Mutating a minibinder against ribosomal protein L18

The starting design is an 88-residue helical minibinder that lays its second, third and fourth helices against 50S ribosomal protein L18 from flowering plants. All structures and outcomes here are computed, so every verdict on binding reflects a predicted interface rather than a measured affinity.

Target: MVIPPPVRPPRIMQYLKPYVLKMHFTNKYLSAQVVHIPTATVASAASSQEKALRSCMESTRDVAAAAKIGKLLGERLLFKDIPAVAVHMKREQKYHGKVKAVIDSLREAGIKLL

Starting design: SSALEKILEIIKELREKVENAPEEDASDVVEEAMDKVYDYAEEISDDTFQIIMNFLIRMSGEDLSKRKVLSLIDELISFLEQLIEEEQ

Predicted starting complex, target first:
């Protein structure tokens, strides 16, 4: 009897990445986290509600705050030796404004986008 | 599928715009293409949508040459063509 080969992941699977950026925007604050998908754990995160950031920010939810969150998250990722992430885009999260600021600042901090 | 074929047309139009535009305008045309792709977000799988969006976000990188942007576009076109072929 020939054992059938394992089901090979479709072409899409070669583009799925283990570290994925997820962004959350509310009326009061912003947060971003990088999730390690295989273990369903948060590898690193940054939020405008963090005490040290809140005291340095003029606003907790504007584009400048988003850029600071992206930069800080990038620094934290590099400290943990995570040099590259994919981005999860919610259907309401177009690449403009705060979303763009988080992603662009993360890239400027030295994180490679996959 | 009709959605994947329409997205492929959007990406081919993007390629022409990037090829013919000054490099400083490339990010604008890439962002325009992202907006058009969102019209089909509900008609394709989430995994496919994320792959397409991650390609387009990579293309919007500040320090990319026109050659590198066109290379990413060509890789995305190949991906879409293969998905469309697999549906047939």
């Amino acid at each position: 009897m020939v054992i059938p080969p394992p089901v090979r992941p479709p072409r899409i699977m070669q583009y799925l990445k283990p570290y994925v950026l997820k962004m959350h925007f509310t009326n009061k604050y912003l947060s971003a986290q990088v999730v390690h998908i295989p273990t369903a754990t948060v590898a690193s995160a940054a939020s405008s509600q963090e005490k040290a950031l809140r005291s340095c920010m003029e606003s907790t939810r504007d584009v400048a705050a988003a850029a600071k969150i992206g930069k800080l998250l990038g620094e934290r990722l590099l400290f943990k030796d995570i040099p590259a992430v994919a981005v999860h885009m919610k259907r309401e999260q177009k690449y403009h404004g705060k979303v763009k600021a988080v992603i662009d600042s993360l890239r400027e901090a030295g994180i490679k986008l996959l | 599928s009709s959605a994947l074929e329409k997205i492929l047309e959007i990406i081919k139009e993007l390629r022409e715009k990037v090829e013919n535009a000054p490099e400083e305008d490339a990010s604008d045309v890439v962002e325009e293409a992202m907006d058009k792709v969102y019209d089909y977000a509900e008609e394709i799988s989430d995994d496919t949508f994320q792959i397409i969006m991650n390609f387009l976000i990579r293309m919007s990188g500040e320090d990319l040459s026109k050659r590198k942007v066109l290379s990413l576009i060509d890789e995305l076109i190949s991906f879409l063509e293969q998905l469309i072929e697999e549906e047939q």

Binder helix 2 lies along the target loop around R91, K94 and Y95. Helix 3 crosses the target strand at V87 and H88 and reaches I12 and Y15, while helix 4 meets target R11, I12 and Y15. Each mutant is made from the working design, the best so far, and compared with it. All mutations are in the binder.

The first mutant is Q50M/F79V. Q50, in helix 3, rests on target H88 and hydrogen-bonds to the M89 backbone, while F79, in helix 4, covers target R11, I12 and Y15. The pair is predicted to diminish binding sharply. No reliable pose emerges, perhaps because methionine cannot make the amide's hydrogen bond and valine covers less surface than a ring.

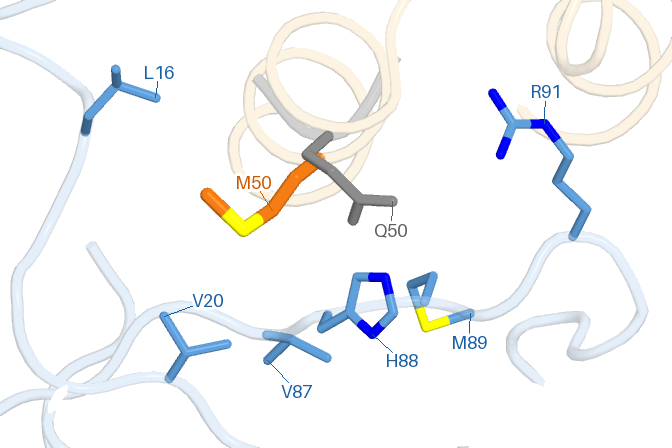
Q50M near target V87, H88, M89 and R91, with the old side chain gray, the new one orange and target residues blue. The close-ups each come from a single predicted structure, whose polar contacts are dashed; the description keeps to bonds found in a majority of the models.

Y38F/F79I changes F79 along with helix 2's Y38, which leans on target R91 and K94 and hydrogen-bonds to the Q93 backbone. A large drop in binding is predicted, again without a dependable pose. Losing either the tyrosine hydroxyl or the ring at 79 could be responsible.

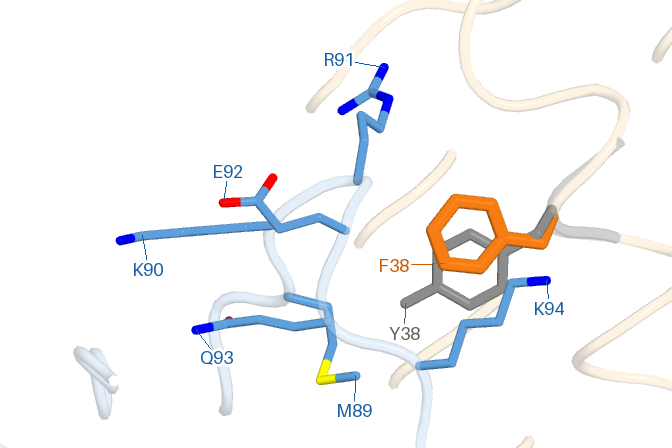
Y38F, laid onto the earlier pose, near the target loop from M89 to K94.

Q50N/Q82E shortens the amide beside target H88 and M89 and replaces Q82, in helix 4, which hydrogen-bonds to target R11. This is predicted to boost binding, and the mutant becomes the working design. N50 keeps the backbone bond and nestles against both H88 and M89, while E82 forms a salt bridge with R11. Binder D46 gains a hydrogen bond to target H88, though binder E31 slips off target Y95. Closer fit and charge pairing may both help.

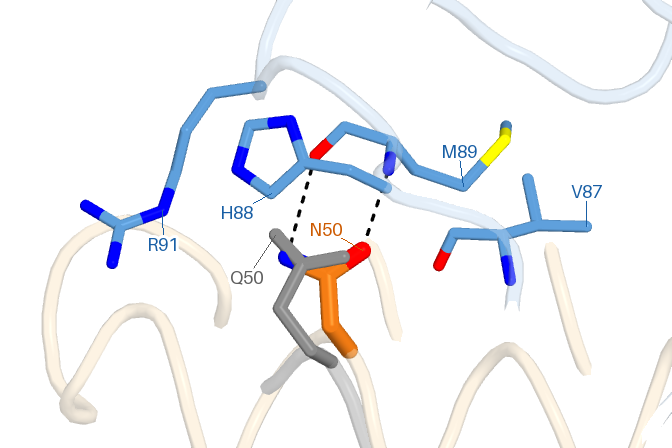
Q50N beside target V87, H88, M89 and R91.

In F55I/E75D, both original residues meet target Y15, F55 by packing from helix 3 and E75 by a hydrogen bond from helix 4. Binding is predicted to diminish greatly. Neither replacement keeps a steady contact, and binder I51 also loses Y15, suggesting that the shorter side chains cannot reach it.

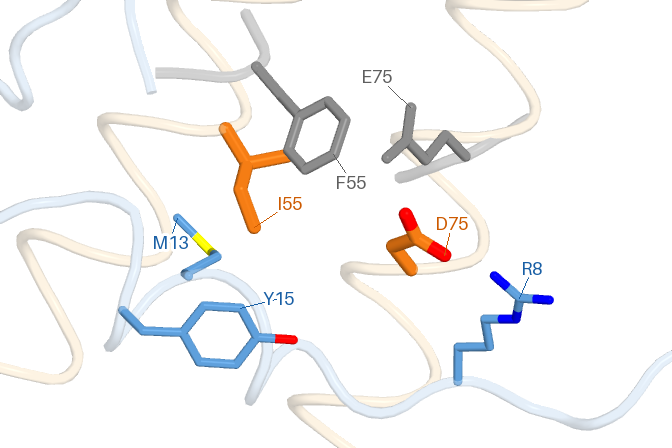
F55I/E75D with target R8, M13 and Y15.

A41G/G61D alters A41, in helix 2, which has a backbone hydrogen bond with target R91, and the loop residue G61, which grazes target R107. The pair is predicted to diminish binding severely, and no trustworthy pose remains. Glycine may loosen the helix, or aspartate may strain the loop.

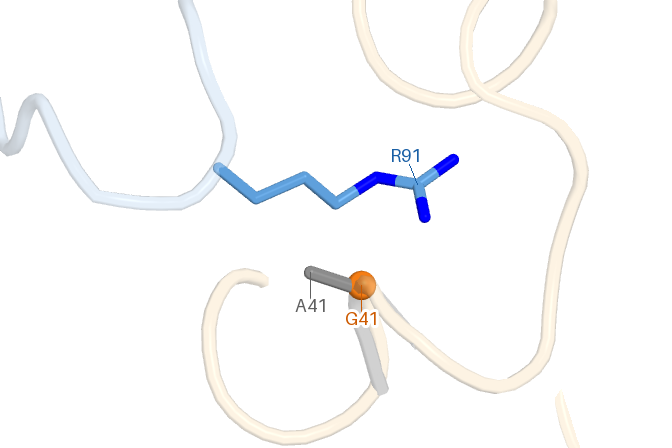
A41G, laid onto the earlier pose, beside target R91.

Y38M/D46E replaces the tyrosine on the target loop and helix 3's D46, which hydrogen-bonds to target H88 and pairs with R91. The prediction is a steep loss of binding. With no convincing pose, the cause could be the missing tyrosine, the longer acid or both.

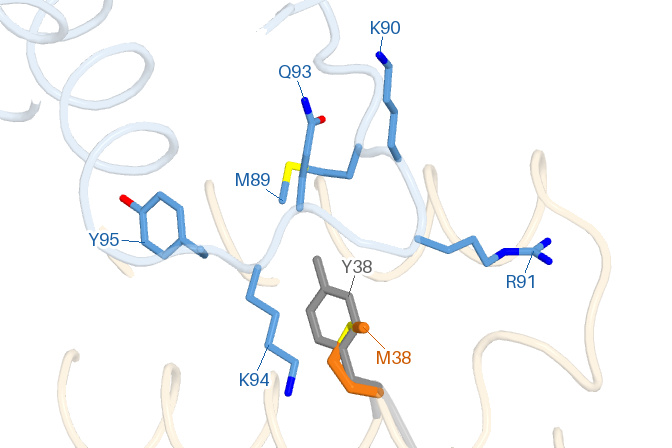
Y38M, laid onto the earlier pose, near target R91, Q93, K94 and Y95.

F49Y/I51V falls in helix 3, where F49 brushes target M89 and R91 and I51 sits against target I12 and Y15. It is predicted to boost binding and is carried forward as the working design. V51 keeps both partners, and Y49 only skims M89. Elsewhere, binder A41 settles onto target R91, binder M53 onto target M89, and Y38's hydrogen bond moves to the target Y95 backbone. A subtle reseating may explain the gain better than the mutated residues' own contacts do.

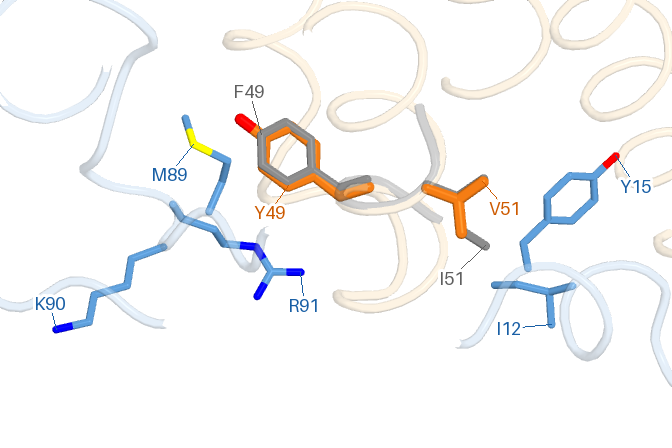
F49Y/I51V with target I12, Y15, M89 and R91.

E42S/D46E changes two acids that form salt bridges with target R91, E42 from helix 2 and D46 from helix 3. This is predicted to diminish binding heavily. S42 has no steady contact and E46 merely rests on target H88, so the lost charge pairing is a likely cause.

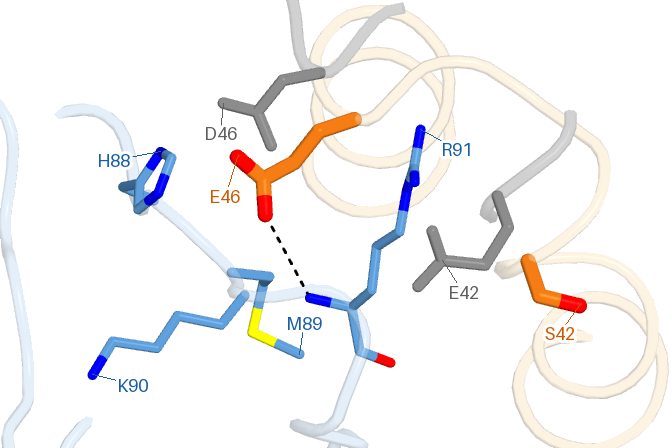
E42S/D46E near target H88, M89 and R91.

E42D/D46E swaps the lengths of those same R91 partners. Binding is predicted to diminish, though less drastically. D42 keeps its salt bridge but no longer lies along the arginine, and E46 bonds to target H88 but loses R91. Since both mutants share D46E, their comparison suggests that an acid at 42 limits the damage.

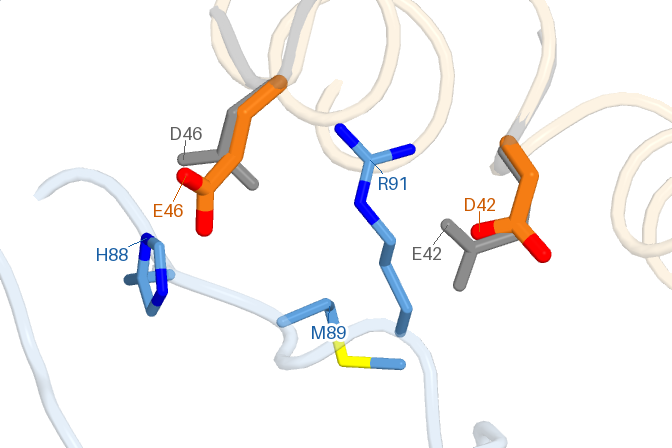
E42D/D46E near target H88, M89 and R91.

A41G/E42D changes neighbors that both press against target R91. A large decline in binding is predicted. The backbone bond and salt bridge survive, but neither new residue packs against the arginine, and binder M53 leaves target M89. Polar links alone seem insufficient here.

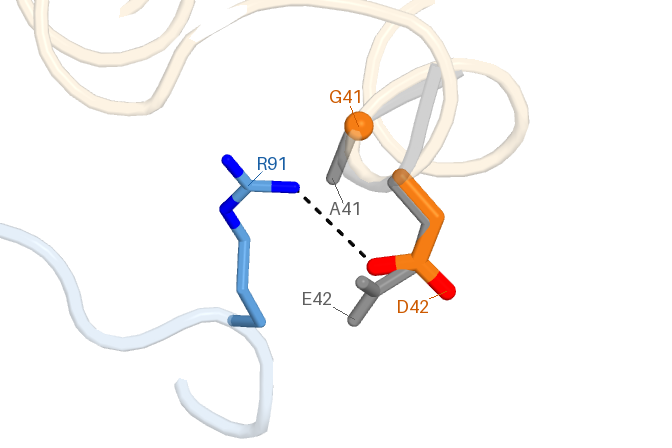
A41G/E42D beside target R91.

F79M/L83P replaces the ring on target I12 and Y15 and a helix 4 leucine with no steady target contact. The pair is predicted to diminish binding greatly. M79 keeps both partners, but binder E86 loses its hydrogen bond to the target R11 backbone. Proline may distort the helix, although methionine could also contribute.

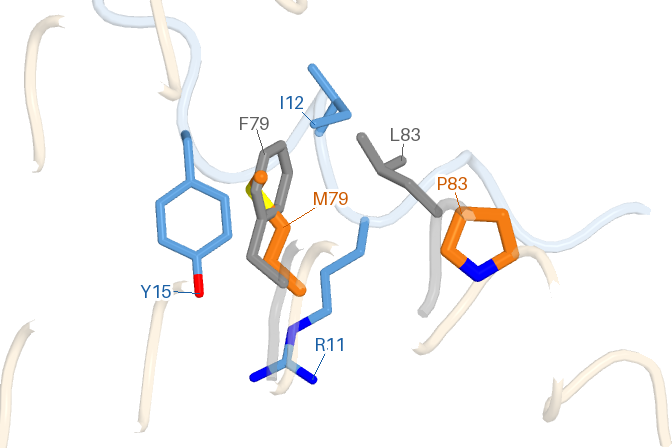
F79M/L83P with target R11, I12 and Y15.

Y38A/R58Q changes Y38, now on target K94 and Y95, and helix 3's R58, which lies against target L113 and L114 and has a backbone bond with R107. Predicted binding falls steeply, and no credible pose is found. Smaller side chains plausibly weaken both patches.

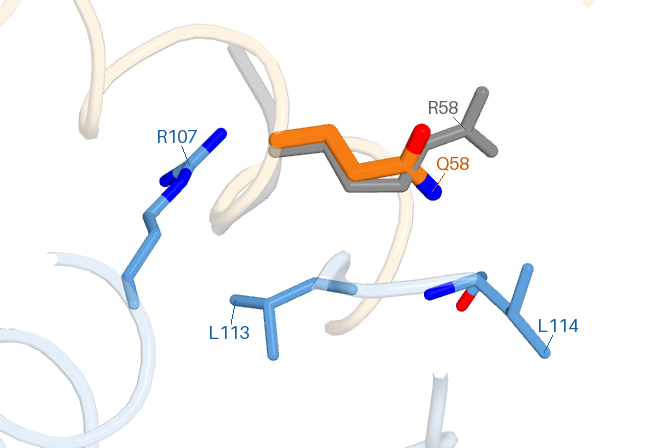
R58Q, laid onto the earlier pose, near target R107, L113 and L114.

Y38D/D47L pairs another change at that tyrosine with one at helix 3's D47, which touches target L16. This is predicted to diminish binding. D38 forms a salt bridge with target K94 and L47 reaches both I12 and L16, but the Y95 backbone bond is gone. Binder A41 and M53 lose packing, and binder E62 nears the like-charged target E108. These costs apparently outweigh the new contacts.

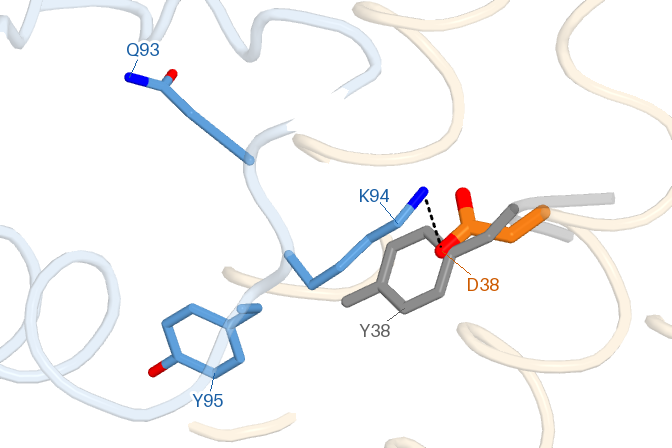
Y38D near target Q93, K94 and Y95.

E42Q/F55Q puts amides in place of the acid on target R91 and the ring on target Y15. Binding is predicted to diminish sharply. Q42 trades the salt bridge for a bond to the R91 backbone, Q55 has no steady contact, and binder Y38 shifts to target E92. Both the missing charge and the missing ring probably matter.

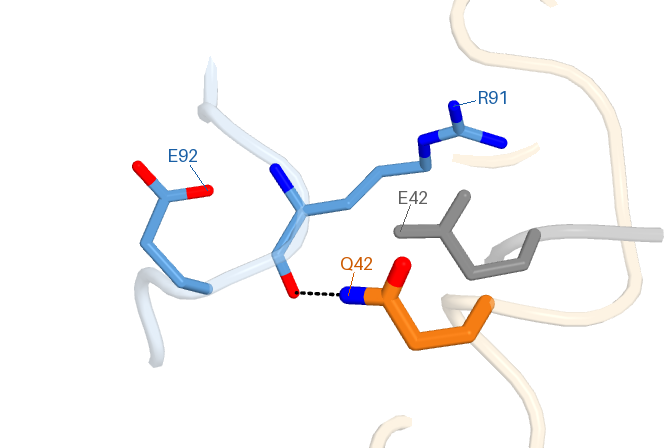
E42Q near target R91 and E92.

A41W/T48Y enlarges the alanine against target R91 and helix 3's T48, which just reaches target I12. The mutant is predicted to diminish binding. W41 rests on R91 without the backbone bond, and Y48 lies against I12, while binder M53 and I57 lose target M89. The added bulk may lift helix 3 away.

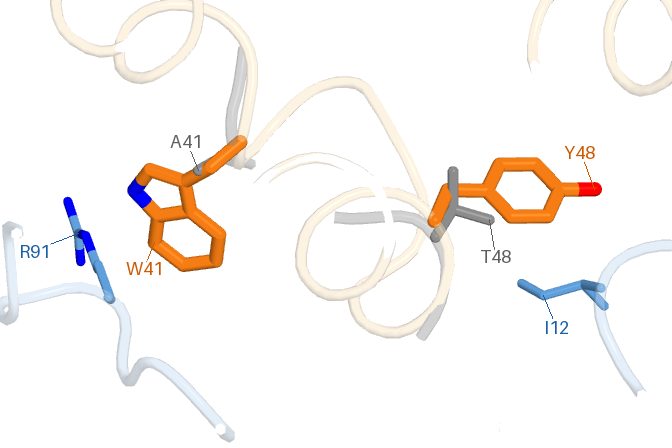
A41W/T48Y with target I12 and R91.

A41P/E75F changes the same alanine on R91 and E75, now only faintly touching target Y15. A major loss of binding is predicted, with no well-defined pose. Proline could disrupt helix 2 near R91, but its effect cannot be separated from that of E75F.

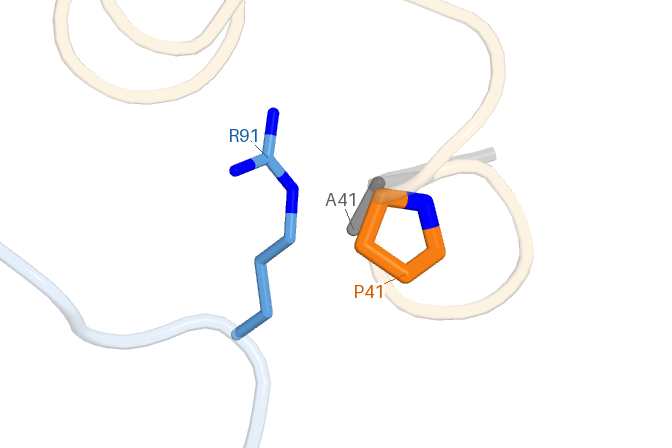
A41P, laid onto the earlier pose, beside target R91.

The best design overall carries F49Y/Q50N/I51V/Q82E. It has a confidently modelled interface and is predicted to bind far better than the start.

Final design: SSALEKILEIIKELREKVENAPEEDASDVVEEAMDKVYDYAEEISDDTYNVIMNFLIRMSGEDLSKRKVLSLIDELISFLEELIEEEQ

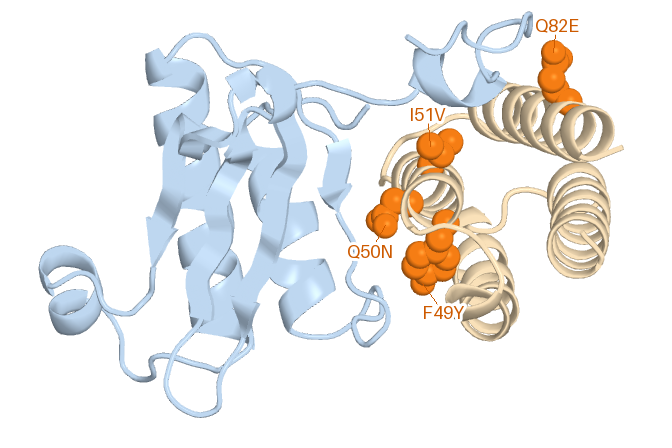
The whole final complex, with the target pale blue, the binder pale orange and the side chains that differ from the start as orange spheres.

Because mutations always come in pairs, preferences at single positions remain inferences. Around target R91 and H88, the predictions favor alanine at binder position 41, glutamate at 42 and aspartate at 46, with tyrosine at 38 against target K94 and Y95. Along the target strand, they favor short amides at 50 and 54 that bond to the backbone, with M53 and I57 covering target M89 and R58 lying against target L113 and L114. Target I12 and Y15 suit a nonpolar surface made of valine at 51 and phenylalanines at 55 and 79, while target R11 suits glutamates at 82 and 86. The predictions argue against removing these aromatic rings, neutralizing or resizing the acids around R91, adding bulk at 41, and placing glycine or proline in the contacting helices.